# Fitting a helical minibinder to dTDP-6-deoxy-3,4-keto-hexulose isomerase

A surface of strands and loops that mixes hydrophobic and charged side chains poses a chemical problem. A binder must shield greasy groups from water without crowding them or burying a charge that has no partner. Here the surface belongs to a bacterial dTDP-6-deoxy-3,4-keto-hexulose isomerase, and the binder is a helical miniprotein of 73 residues.

Target sequence: MVKIHPLADVQSENIGDGTQIWQYCVVLENAVIGKNCNINCQVLIENDVVIGDEVTIKPGVQVWDGVTLEDDVFVGPNVTFTNDLFPKSKNLSFELKRTLIKKGASIGANATILAGITVGENALIGAGSVLTKDVPANEIWVGNPAKFFKKLEND

Starting design: GREADRAIIRALIELVRELAAEQSGSSSLVSMARDIIEVLEAFEANMDDEDNDNGVTVQDMINLAALYIDRAN

All structures and effects on binding are computed predictions, not measurements. Each mutant is made from the best design so far and compared with it. Mutations always refer to the binder, and the target's residues are identified as such. At the outset, the binder cannot be placed reliably on the target.

## Mutant 1: R71Y

R71Y, in helix 3 of the binder, is predicted to disfavor binding to the target. An aromatic ring replaces a flexible, positively charged side chain. Neither version has a dependable placement, so contacts cannot explain the loss, and R71 stays.

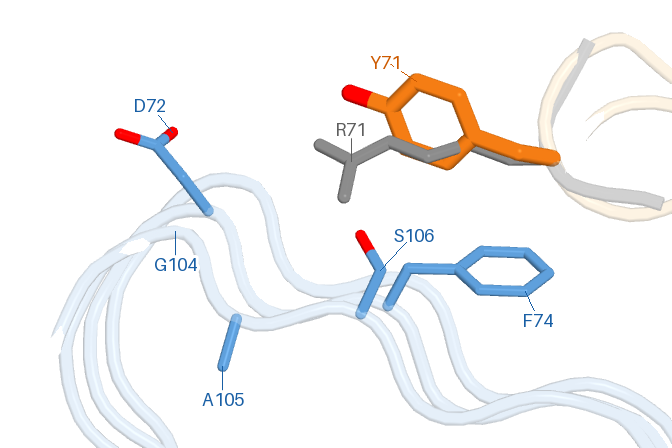
R71Y near target D72, F74 and S106, with the old side chain in gray, the new one in orange and target residues in blue. Here and below, any dashes link polar atoms that lie close in one sampled model; only those that persist from model to model count as bonds in the text.

## Mutant 2: D60F

D60F weakens predicted affinity for the target. It exchanges a small acid on helix 3 for a large hydrophobic ring. The binder's position is uncertain before and after, which leaves the cause open, and the mutation is dropped.

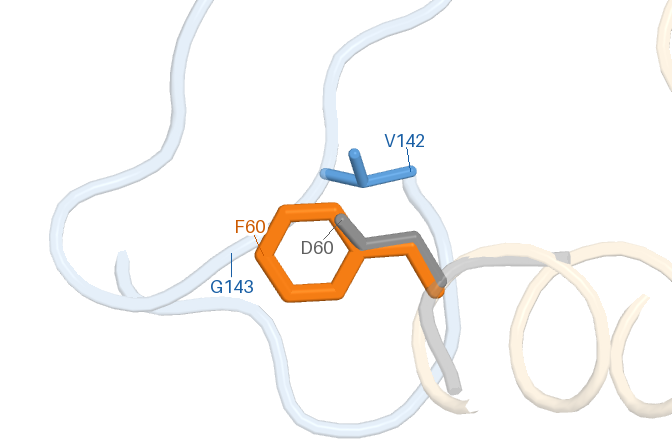
D60F beside target V142 and G143.

## Mutant 3: A4R

With A4R, the modelled hold of the binder on the target is essentially unchanged. Adding length and positive charge at this point on helix 1 does not settle where the binder sits. A4 is retained.

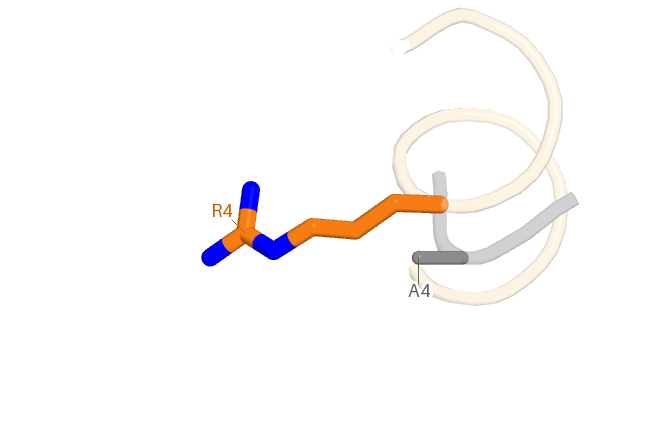
A4R, with no target residue near enough to be drawn.

## Mutant 4: D35E

D35E, in helix 2, has a roughly neutral influence on predicted binding. Glutamate keeps the negative charge and extends it by one methylene group. The complex remains ill defined, and the starting design stands.

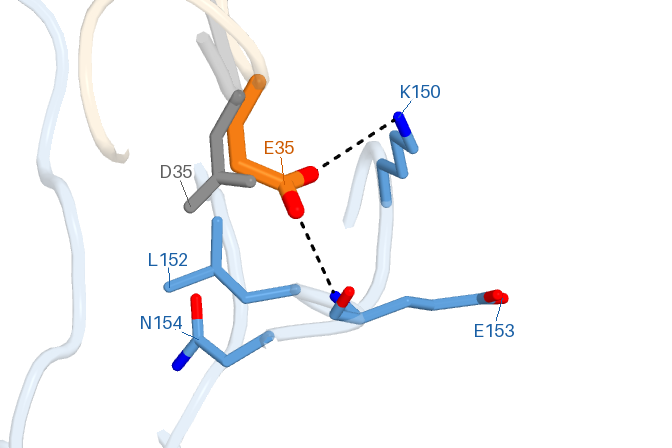
D35E with target K150, L152, E153 and N154.

## Mutant 5: D35V, V39L and L64W

Together, D35V, V39L and L64W weaken computed affinity. Helix 2 loses a charge and gains a larger aliphatic side chain, while helix 3 gains a bulky indole. The added hydrophobic surface yields no trustworthy contacts to interpret, and none of the mutations is kept.

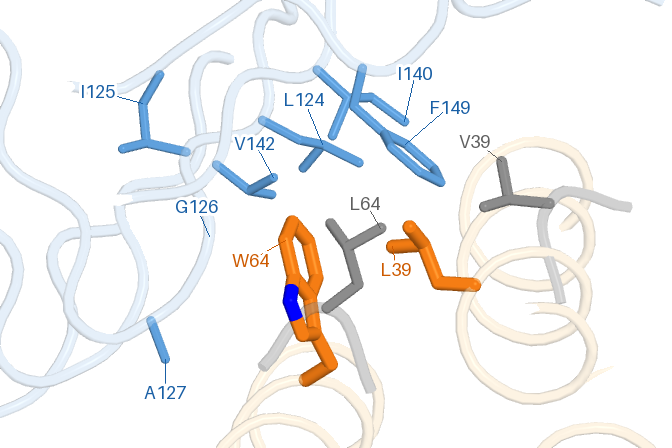
L64W and V39L near target L124, I140, V142 and F149.

## Mutant 6: S28R, S31R and A42H

With S28R, S31R and A42H, the predicted hold on the target tightens. All three lie on helix 2, and the binder now adopts a defined position. R28 rests against target D72, forming a salt bridge with its side chain and a hydrogen bond to its backbone. H42 lies against target K150, while R31 finds no lasting partner.

Arginine can reach and pair with an acid in a way serine cannot, and histidine offers more contact surface than alanine. Either may help to seat the binder, but their contributions cannot be separated from each other or from that of R31. This becomes the best design so far.

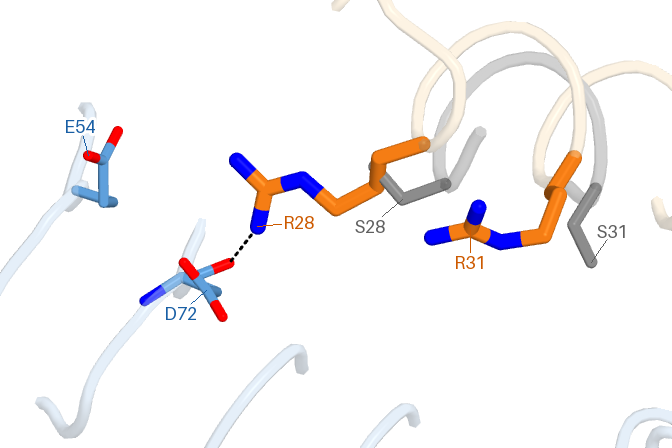
S28R and S31R with target E54 and D72.

## Mutant 7: N54F, V56F and N63L

N54F, V56F and N63L, within the binding region, are predicted to strongly disfavor binding. Beforehand, loop residue N54 touches target K147 and hydrogen-bonds to the backbone of target F148, while V56 meets target F149. On helix 3, N63 sits against target A127 and hydrogen-bonds to its backbone through both main chain and side chain.

Afterward, the binder has no reliable placement. Phenylalanine and leucine cannot reproduce asparagine's side-chain hydrogen bonds, and the new rings may crowd the loop. The set is discarded.

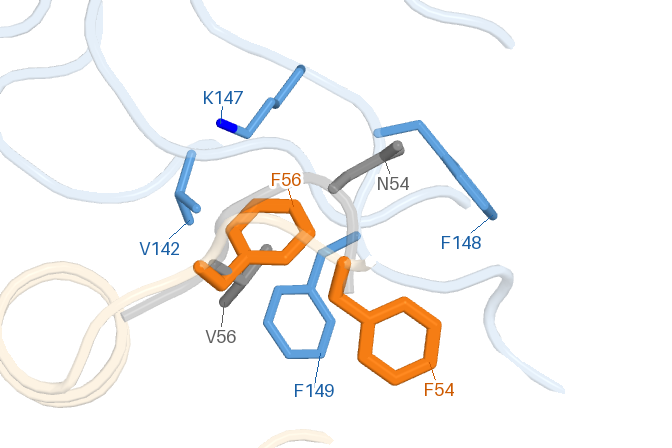
V56F and N54F near target V142, K147, F148 and F149.

## Mutant 8: L64Q, L67K and N73S

L64Q, L67K and N73S sharply weaken predicted affinity. In the best design so far, helix 3 sets L64 against target I140 and L67 among target F74, S106, G108 and L124. The terminal N73 only grazes target K58.

The mutant no longer docks in a defined way. A likely reason is that an amide and a charged amine are costly to remove from water, making them poor substitutes for leucine on this largely nonpolar surface. Mutant 6 remains the best design so far.

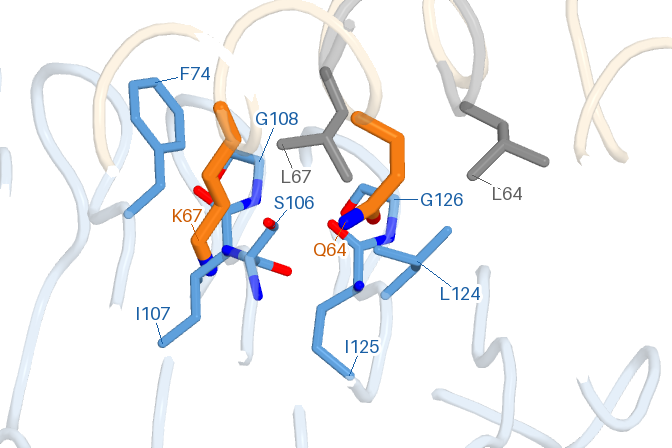
L67K and L64Q laid onto the earlier design's pose, near target F74, S106, G108 and L124.

## Mutant 9: V39A

With V39A, the modelled hold on the target tightens greatly. Valine at this helix 2 position contacts target F149 and K150, whereas alanine touches only F149. Binder H42, about a turn along the helix, now reaches that same ring.

Removing valine's branches probably lets the helix settle more closely around target F149, and alanine also suits helical backbones better. Whatever the mechanism, the gain belongs to this single mutation, showing that a smaller side chain can improve an interface. V39A is carried forward with the mutations of mutant 6.

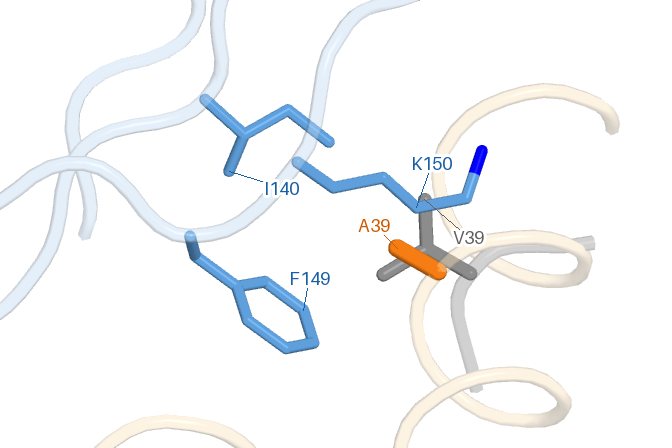
V39A with target I140, F149 and K150.

## Mutant 10: V56S, N63S and D70L

V56S, N63S and D70L strongly disfavor computed binding. In the loop, S56 keeps valine's contact with target F149 but loses target V142. S63 preserves the main-chain hydrogen bond to target A127 and also touches target G126. On helix 3, L70 meets target F74 and P77, as aspartate does, and adds target A109.

The poorer hydrophobic cover at position 56 may contribute, but the contacts do not clearly account for so large a loss. Touching more residues is no guarantee of a better fit, and the set is dropped.

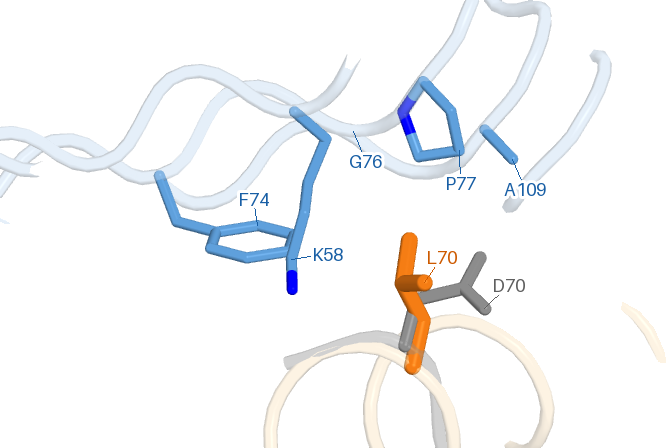
D70L among target K58, F74, P77 and A109.

## Mutant 11: H42M, F43V and V56I

H42M, F43V and V56I lower the expected affinity. M42 retains the contacts with target F149 and K150, and V43 still touches target F149. I56 stays on that ring too but loses target V142. Elsewhere, binder M32 reaches target L124, and binder E38 forms a salt bridge with target K150.

These additions do not compensate, perhaps because valine covers an aromatic partner less fully than phenylalanine, or because the loop fits less well. The mutations are not kept.

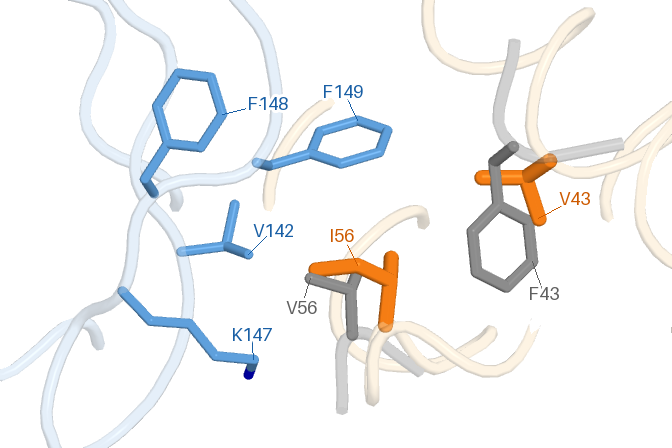
V56I and F43V beside target V142, K147, F148 and F149.

## Mutant 12: R34H, D60S and L67I

With R34H, D60S and L67I, the predicted hold loosens greatly. On helix 2, R34 has a salt bridge to target D155, whereas H34 has no persistent contact. S60 still touches target V142 but lacks aspartate's salt bridge to target K147. I67 keeps target F74 and L124 while trading target S106 and G108 for I125 and G126.

Losing the charge pairs is a plausible cause, although isoleucine's different branching may matter as well. All three mutations are set aside.

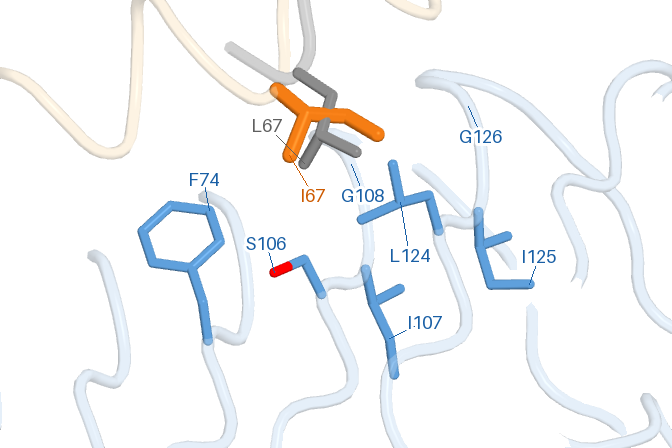
L67I with target F74, S106, G108, L124, I125 and G126.

## Mutant 13: A66V

A66V, in helix 3, has an essentially neutral influence on predicted binding. Alanine just brushes target A127, and valine makes fuller contact with it. Any benefit may be too small to register, or offset by valine's lower helix preference. A66 stays.

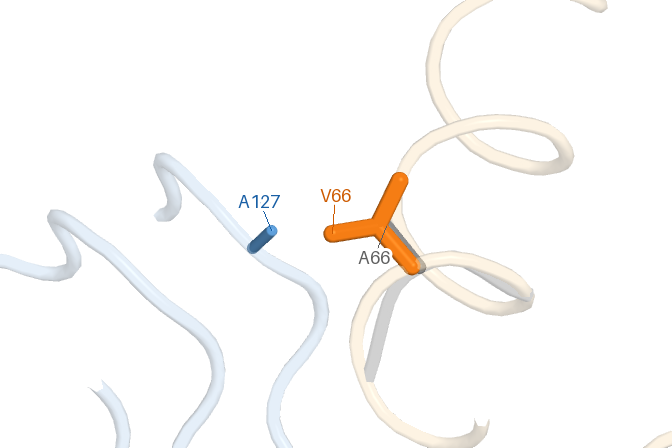
A66V next to target A127.

## Mutant 14: M47A

M47A leaves computed affinity about as it is. Neither side chain at this loop position engages the target consistently, which probably explains why shortening it matters so little. The mutation is not adopted.

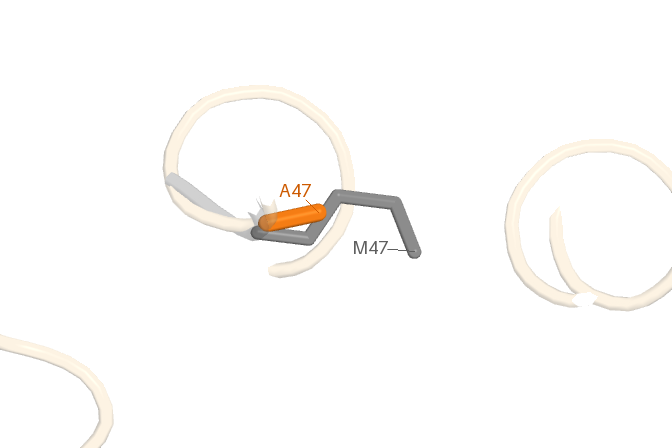
M47A, with no target residue close enough to show.

## Mutant 15: A39W, F43M and D70V

With A39W, F43M and D70V, the modelled hold loosens sharply. W39 extends beyond target F149 to touch target I140 and K150, while M43 loses phenylalanine's contact with target F149. V70 remains against target F74 and P77.

Binder M32 and L64 pick up target L124 and F149, respectively. However, binder R34 loses its salt bridge to target D155, binder D35 leaves target L152, and binder H42 leaves target F149. This pattern suggests that tryptophan wedges part of helix 2 away, consistent with the benefit of V39A, though the other mutations may share responsibility. The set is discarded.

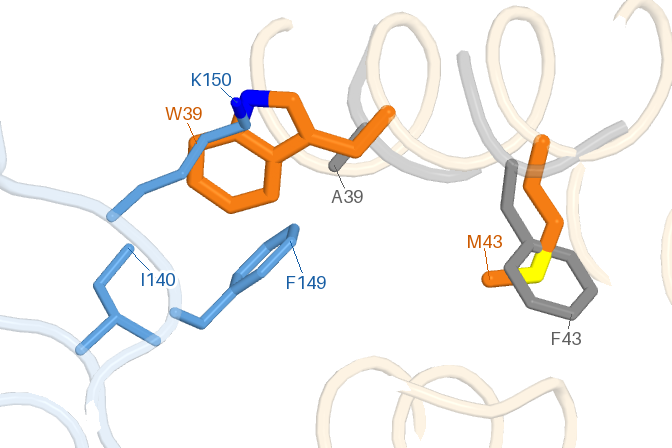
A39W and F43M near target I140, F149 and K150, with the old binder laid onto the new pose.

## Mutant 16: N54T, G55Y and R71I

N54T, G55Y and R71I are predicted to disfavor binding. T54 gives up asparagine's glancing contacts with target K147 and F148, while Y55 leans on target K147, which glycine only skims. I71 keeps arginine's contact with target F74 but cannot make its hydrogen bond to target S106. Binder M32 again reaches target L124.

The missing hydrogen bond may matter, as may the loss of a flexible glycine from the loop. None of these mutations is carried forward.

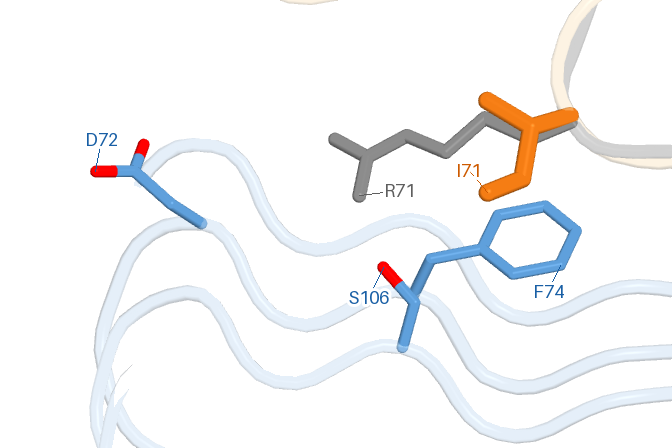
R71I with target D72, F74 and S106.

## The resulting design

The best design overall is mutant 9, which carries S28R, S31R, V39A and A42H. It is predicted to bind far better than the starting design, and its interface is modelled with confidence.

Final sequence: GREADRAIIRALIELVRELAAEQSGSSRLVRMARDIIEALEHFEANMDDEDNDNGVTVQDMINLAALYIDRAN

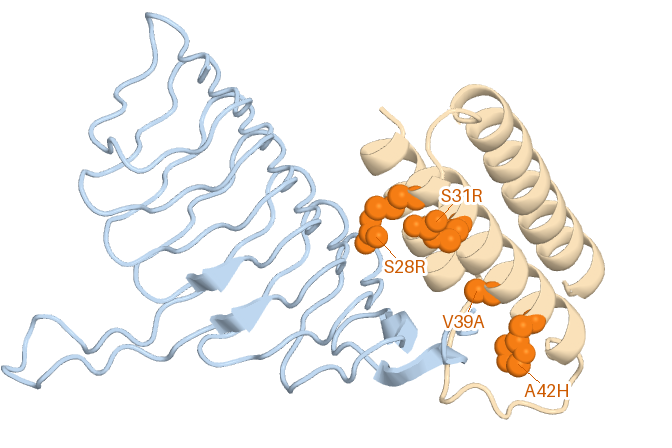
The whole final complex, with the target in pale blue, the binder in pale orange and side chains that differ from the start as orange spheres.

## What this target wants from a binder

The predictions favor close packing around target F149, supplied by binder A39, H42, F43, V56 and M61. A small side chain at position 39 has the clearest support, since V39A is tested alone. Evidence for rings at 42 and 43 and valine at 56 comes only from combined mutations.

On helix 3, the favored arrangement has leucine at 64 against target I140 and leucine at 67 against target F74 and L124. Binder N63 adds a main-chain hydrogen bond to target A127, and binder D70 rests on target F74 and P77.

Around these contacts, the predictions favor matched polar partners: binder R34 with target D155, binder D60 with target K147, and binder R71 with target S106. Binder R28 lies against target D72, although the final model does not retain their earlier salt bridge.

The changes to avoid, judging mostly from grouped mutations, are bulk at position 39, polar replacements for the helix 3 leucines, and the removal of salt bridges or hydrogen bonds. Extra hydrophobic contact does not by itself improve predicted binding, so each side chain is best judged by how well it lets its neighbors fit.